Biochemist: The target's only tyrosine sits on a strand at the site of interest, in the company of arginines and polar helical residues. The protein is an ArsR/SmtB family metalloregulatory transcription factor from Actinomycetota.

Its sequence is: MDFPHPLPEPLVDLIAERFRVIGEPMRIRLLDALRDGDATVGELTERLGATQQNVSKHLGVLHRAGIVGRERQGTSAMYSISDESVFDLCEQVCGGLRKQAGERDQILSAVAS

The starting design, an 87-residue minibinder, is: SIKEDIAFYEELKRKGFLIPAQVEDYILDQKAKREIYRAAAEKYPELSEEELFEKAKEEVAAFFDLKAEEDIPFDEALRRFIKRLLA

A model of the two together, with the target as the first chain:
């Protein structure tokens, strides 16, 4: 059973922490950028227009959480997505937001007619 | 100046002031760049200004790659990195 009911208290804490890790705009931007392929801190920094310290810090959080992997390639570390399920979560959130927006548009169209 | 901004940040931190995360990220980014450039200049005194700039960029990128994997304080990580660079 992947989502038990009632939730054991340790699982509640783990779920909450995973949401905190993902619920940071810069970390979402980093994950989205890594969908296009593996990258170094320097490449992600240049692409996102952030500081190297900011990117390095957030990649560390993602790595410690097991969401990204890293592999040394020469003098650089290459980061990759290691837990693809984060995108399933994001997809569910996006789907819900689109559904809510569509319902608002249908209501507004009916009133305007 | 960057040198004065870093010194002011360090004084505020020593006095126990809370520093917003984005300000701290900017300052730490500049501190690493400044200190690594200085160390690279010391290690490679024969390099032209342009060559030194490119070499320092490589070392800064290497530092932030390593820092992303290490769970140790920034200043300690930077000190260790510079020590290895100059060894």
């Amino acid at each position: 059973m992947d989502f038990p009911h009632p939730l054991p208290e340790p699982l509640v804490d783990l779920i909450a922490e995973r949401f905190r890790v993902i619920g940071e705009p810069m970390r979402i931007r980093l994950l989205d950028a890594l969908r296009d392929g593996d990258a170094t801190v320097g490449e992600l920094t240049e692409r996102l227009g952030a500081t190297q310290q900011n990117v390095s810090k957030h990649l560390g959080v993602l790595h410690r959480a097991g969401i990204v992997g890293r592999e040394r390639q020469g003098t650089s570390a290459m980061y990759s997505i290691s837990d693809e399920s984060v995108f399933d979560l994001c997809e569910q959130v996006c789907g819900g937001l689109r559904k809510q927006a569509g319902e608002r548009d249908q209501i507004l169209s009916a009133v305007a007619s | 100046s960057i040198k004065e901004d870093i010194a002011f940040y360090e004084e505020l931190k020593r006095k126990g002031f809370l520093i917003p995360a984005q300000v701290e990220d900017y300052i730490l980014d500049q501190k690493a760049k400044r200190e690594i450039y200085r160390a690279a200049a010391e290690k490679y005194p024969e390099l032209s200004e342009e060559e030194l700039f490119e070499k320092a960029k490589e070392e800064v990128a290497a530092f932030f790659d390593l820092k992303a994997e290490e769970d140790i304080p920034f200043d300690e990580a930077l000190r260790r990195f510079i020590k290895r660079l100059l060894a």

Structural biologist: Every structure and outcome here is computed, and none comes from a binding measurement. The starting design has no reliable placement on the target.

Biochemist: What happens with isoleucine in place of Val60, asparagine in place of Phe64 and tyrosine in place of Asp65, all in the binder's third helix?

Structural biologist: The variant ranks worse than the start. Neither has a dependable pose, so contacts cannot explain the difference.

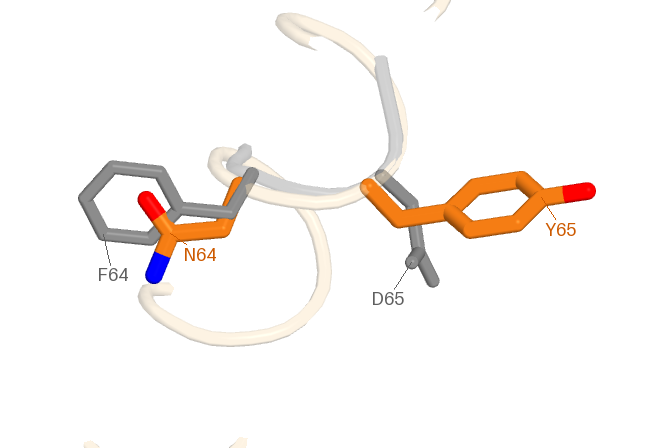
Tyrosine in place of Asp65 and asparagine in place of Phe64, with old side chains gray and new ones orange; target residues, blue in close-ups, are too distant to appear. Here and below, any dashes link polar atoms that lie close in one sampled model; the description keeps to bonds found in a majority of the models.

Biochemist: And glutamine in place of Asp25 and serine in place of Lys33, in the binder's second helix, with histidine in place of Asp65?

Structural biologist: That also ranks worse. Three charged side chains are replaced, and the placement stays uncertain.

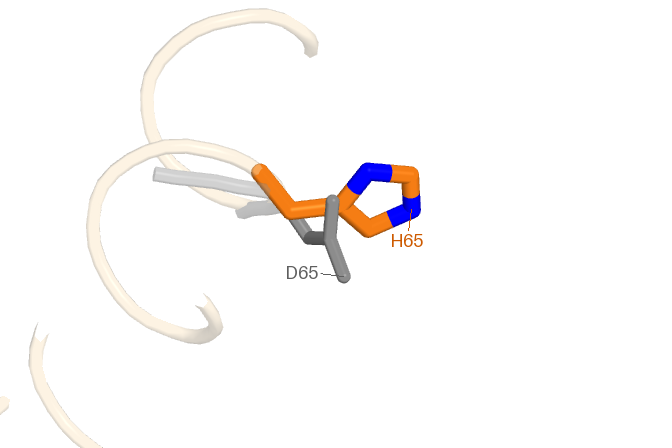
Histidine in place of Asp65, with no target residue nearby.

Biochemist: What about lysine in place of the binder's Phe64, tyrosine in place of Asp65 and glutamate in place of loop residue Asp71?

Structural biologist: Together they are predicted to destabilize the complex. There is no trustworthy interface to show why.

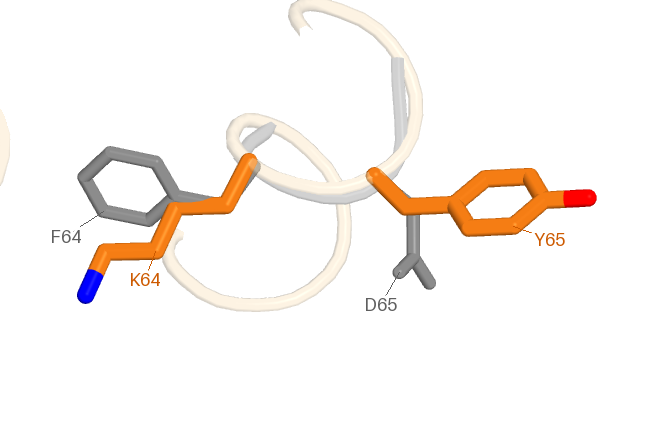
Tyrosine in place of Asp65 and lysine in place of Phe64, with no target residue in range.

Biochemist: Suppose the binder just has glutamine in place of Glu69, in its third helix?

Structural biologist: The ranking is essentially unchanged. Removing this charge while keeping a similar shape leaves the pose unresolved, and the mutation is not kept.

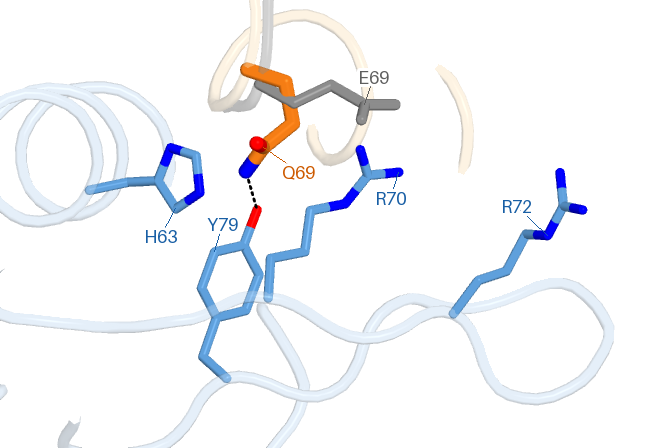
Glutamine in place of Glu69, with target His63, Arg70, Arg72 and Tyr79.

Biochemist: How does the binder fare with valine in place of Ala21, lysine in place of Leu28, alanine in place of Phe64 and serine in place of Glu69?

Structural biologist: It ranks worse. These changes span the second and third helices without producing a credible pose.

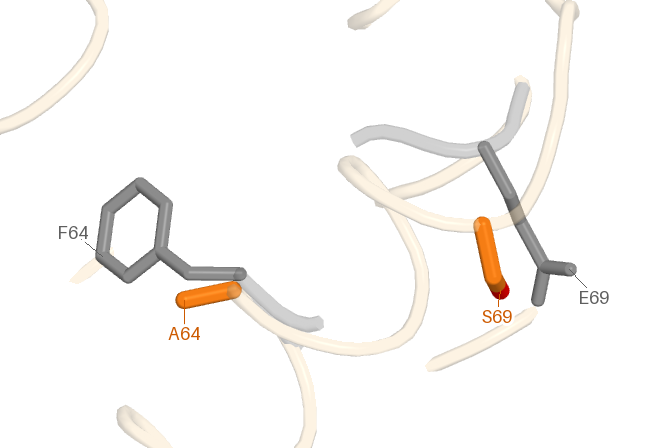
Alanine in place of Phe64 and serine in place of Glu69, with no target residue nearby.

Biochemist: Along its third helix, what of threonine in place of Val60, valine in place of Phe64, leucine in place of Asp65 and arginine in place of Glu69?

Structural biologist: The prediction is a less stable complex, again without contacts firm enough to interpret.

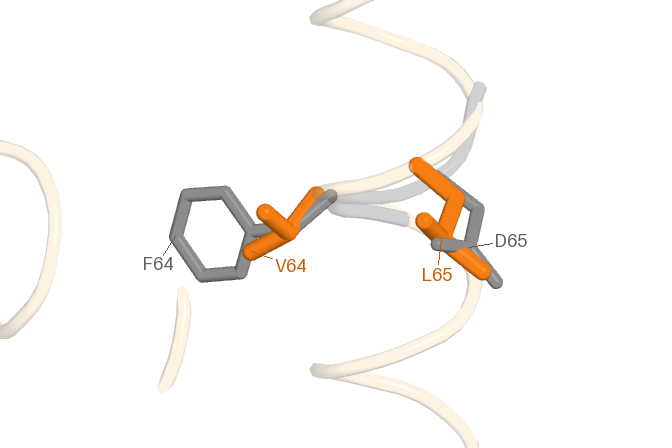
Leucine in place of Asp65 and valine in place of Phe64, with no target residue in range.

Biochemist: And a binder with glutamate in place of Ala61, histidine in place of Ala68, serine in place of Asp71 and valine in place of Phe74?

Structural biologist: This set, running from the third helix into the fourth, ranks worse. Its placement is uncertain, and the start remains the current lead.

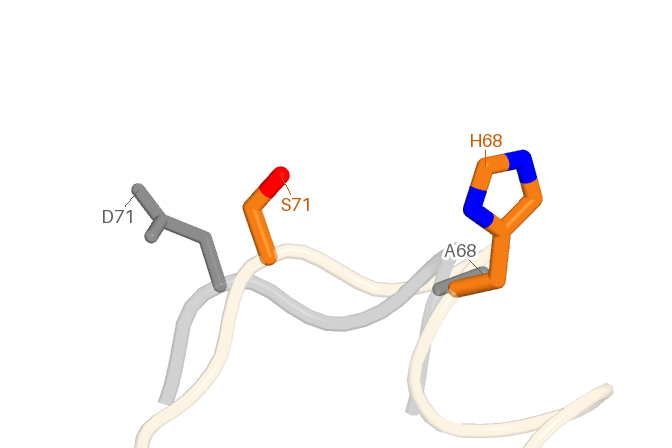
Histidine in place of Ala68 and serine in place of Asp71, with no target residue nearby.

Biochemist: What does aspartate in place of the binder's Ala61 do alone?

Structural biologist: It ranks better and becomes the current lead. A well-defined pose appears, in which Asp61 hydrogen bonds to target Gln52. Alanine's methyl group cannot do that, so the carboxylate plausibly helps position the third helix. The earlier glutamate is longer and comes with other mutations, so it is not a clean comparison.

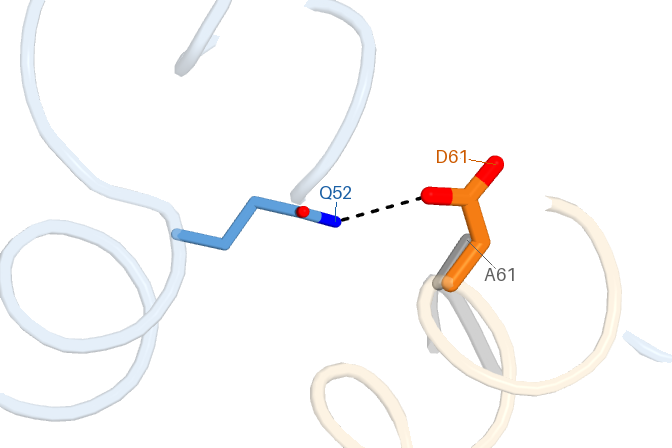
Aspartate in place of Ala61, with target Gln52.

Biochemist: On that background, what about lysine in place of the binder's Leu28?

Structural biologist: It ranks far worse. Leu28 rests against target Gln53, and with lysine the defined pose is lost. A flexible, charged side chain is probably a poor substitute for that compact nonpolar surface.

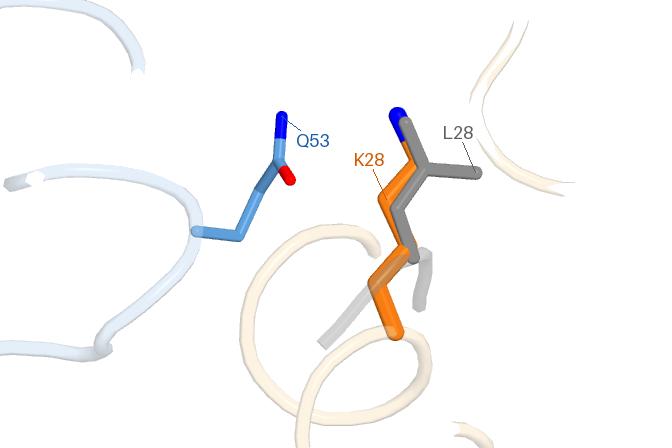
Lysine in place of Leu28, with target Gln53.

Biochemist: What if the binder takes leucine in place of Lys33, tyrosine in place of Lys67, glycine in place of Asp71 and tryptophan in place of Phe74?

Structural biologist: That is predicted to destabilize the complex greatly. In the current lead, Lys33 hydrogen bonds to target Gln52 and Phe74 lies against target Gln53, while Lys67 and Asp71 only graze target Ser56 and Arg64, respectively. The variant has no reliable pose. Losing the hydrogen bond or crowding Gln53 could be responsible, but neither is isolated.

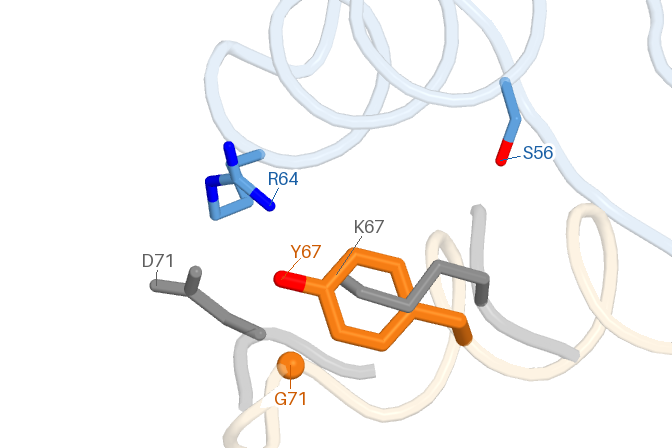
Tyrosine in place of Lys67 and glycine in place of Asp71, with target Ser56 and Arg64.

Biochemist: How about glutamine in place of the binder's Asp25, histidine in place of Leu28, serine in place of Asp61 and aspartate in place of Lys67?

Structural biologist: The variant ranks far worse and cannot be placed with confidence. In the current lead, Asp25 forms a salt bridge with target Lys57 and a hydrogen bond to target Asn54. Glutamine lacks the charge for that bridge, and the Leu28 and Asp61 side chains go too, so several losses may add up.

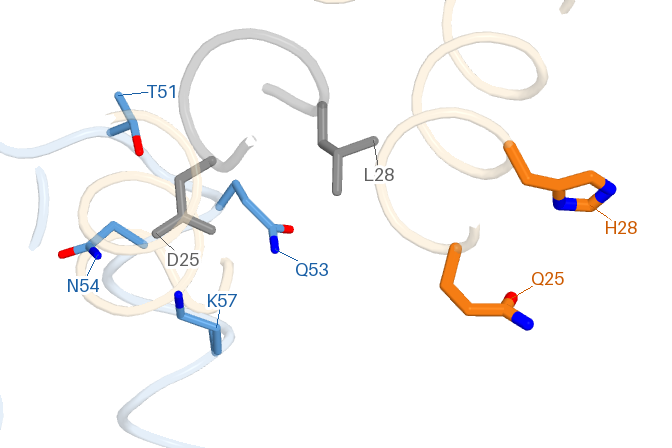
Glutamine in place of Asp25 and histidine in place of Leu28, with target Thr51, Gln53, Asn54 and Lys57.

Biochemist: And alanine in place of the binder's Phe8, proline in place of Leu18, aspartate in place of Leu66 and isoleucine in place of Glu69?

Structural biologist: This ranks far better, and all four enter the current lead. Leu66 has no consistent partner, whereas Asp66 forms salt bridges with target Arg70 and Arg72. Ile69 keeps glutamate's contact with target Arg70 and also reaches target His63. Nearby, binder Asp65 gains hydrogen bonds to the backbone of target Val41 and, through its own backbone, to target Tyr79.

Positions 8, in the first helix, and 18, in a loop, make no lasting target contact before or after. Charge pairing and wider packing therefore seem the likelier causes, though no single mutation can be credited.

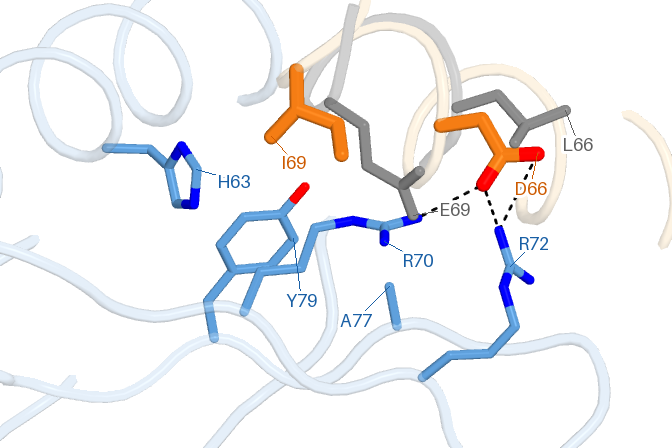
Isoleucine in place of Glu69 and aspartate in place of Leu66, with target His63, Arg70, Arg72, Ala77 and Tyr79.

Biochemist: What does lysine in place of the binder's Leu28 do in this setting?

Structural biologist: Once more it ranks far worse. Leucine's contact with target Gln53 gives way to an uncertain pose, suggesting that the added third-helix contacts cannot compensate.

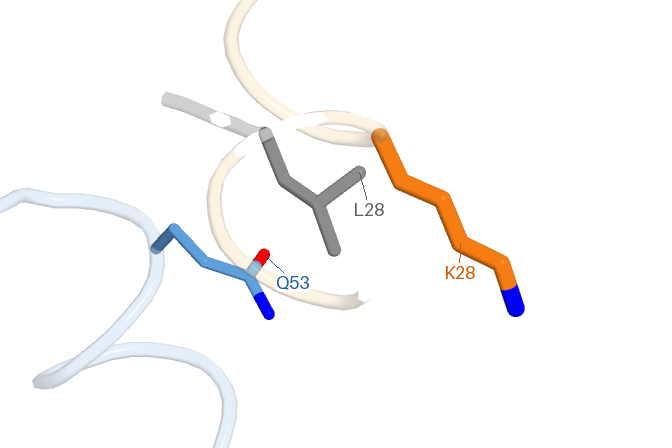
Lysine in place of Leu28, shown with target Gln53.

Biochemist: And asparagine in place of the binder's Asp25?

Structural biologist: A large destabilization is predicted. Asparagine still sits against target Gln53 and Asn54 and adds Thr51, but loses the hydrogen bond to Asn54 and the salt bridge to target Lys57. Elsewhere, binder Asp29 shifts its packing from target Gln53 to Gln52, and binder Asp65 leaves target Val41 for salt bridges with Arg70 and Arg72. Since asparagine is nearly aspartate's size, the charge appears to be what matters.

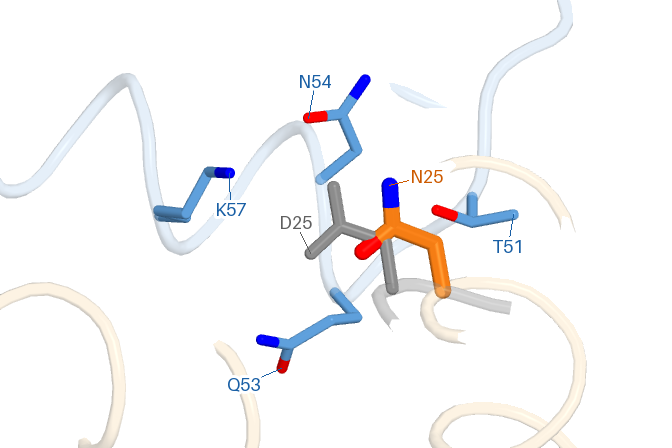
Asparagine in place of Asp25, with target Thr51, Gln53, Asn54 and Lys57.

Biochemist: What about asparagine in place of the binder's Asp29, methionine in place of Val60, leucine in place of Ala68 and aspartate in place of Ile69?

Structural biologist: They rank far worse together, leaving no dependable pose. In the current lead, Asp29 hydrogen bonds to the backbone of target Gln52 and Gln53, while Val60 merely brushes Gln52. Ala68 nestles against target Ser56 and Tyr79, its backbone hydrogen bonding to Ser56. Leucine may be too bulky there, and aspartate may not reproduce Ile69's packing, but the effects cannot be separated.

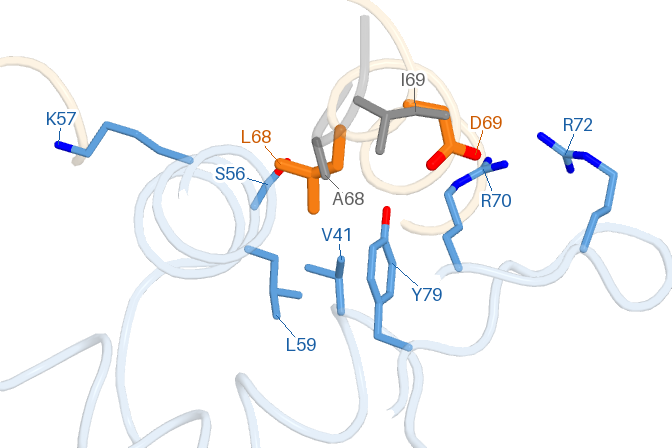
Leucine in place of Ala68 and aspartate in place of Ile69, with target residues including Ser56, Arg70 and Tyr79.

Biochemist: How does the binder fare with glutamate in place of Ala21, glycine in place of Asp65 and leucine in place of Lys67?

Structural biologist: It ranks better, and all three are kept. Ala21 hardly reaches target Lys57, whereas the longer, acidic Glu21 lies against it and forms a salt bridge. Gly65 gives up aspartate's contacts with target Val41 and Ala77, but its backbone keeps the hydrogen bond to target Tyr79 and adds one to Arg70. Leu67, like the lysine, only skims target Ser56, and now Gln53 too.

Meanwhile, binder Asp61 switches its hydrogen bond from target Gln52 to the backbone of target Gly42, binder Phe64 gains contact with target Val41, and binder Asp29 stops packing against target Gln53. The new salt bridge is a plausible contributor, though it is not tested alone.

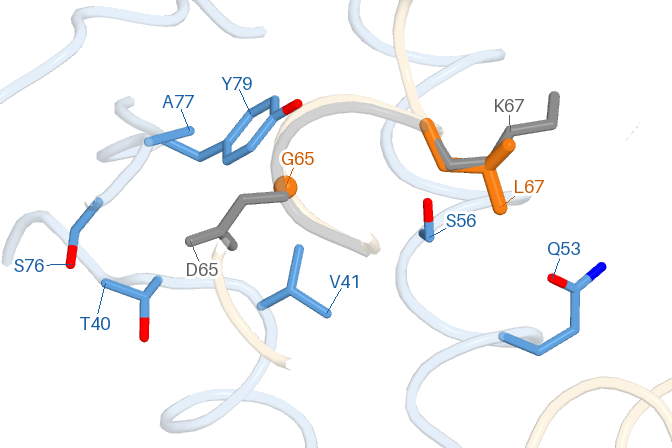
Glycine in place of Asp65 and leucine in place of Lys67, with target residues including Val41, Gln53, Ser56, Ala77 and Tyr79.

Biochemist: Which design is best overall?

Structural biologist: That one, which ranks far better than the start and has a confidently predicted interface. It carries Ala8, Pro18, Glu21, Asp61, Gly65, Asp66, Leu67 and Ile69.

Its sequence is: SIKEDIAAYEELKRKGFPIPEQVEDYILDQKAKREIYRAAAEKYPELSEEELFEKAKEEVDAFFGDLAIEDIPFDEALRRFIKRLLA

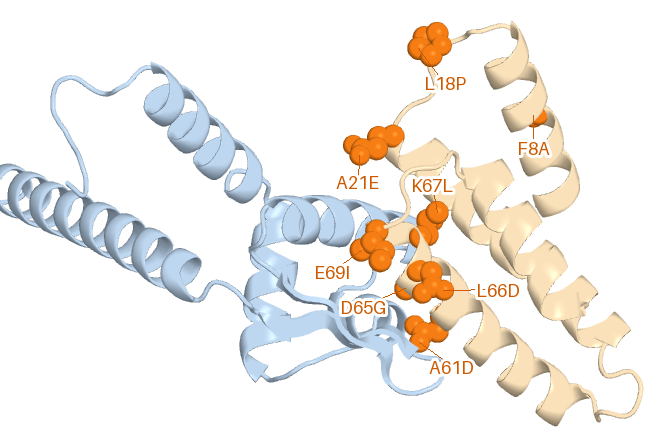
The whole final complex, with the target pale blue, the binder pale orange and side chains that differ from the start as orange spheres.

Biochemist: So what does this target want from a binder?

Structural biologist: The predictions favor acids facing its basic residues: binder Glu21 and Asp25 at target Lys57, and binder Asp66 at target Arg70 and Arg72. The binder's own Lys57 pairs with target Glu46. They also favor hydrogen-bonding side chains, with binder Asp29 and Asp61 reaching the target's backbone and binder Lys33 reaching target Gln52.

Nonpolar side chains complete the modelled interface. Binder Leu28, Phe64 and Phe74 gather around target Gln53, and binder Ile69 meets target His63 and Arg70. The binder's small Gly65 and Ala68 offer backbone hydrogen bonds.

The clearest things to avoid, each predicted from a single mutation, are neutralizing Asp25 and putting lysine in place of Leu28. Extra bulk at binder positions 68 or 74 also looks unfavorable, but that evidence comes only from combined mutations.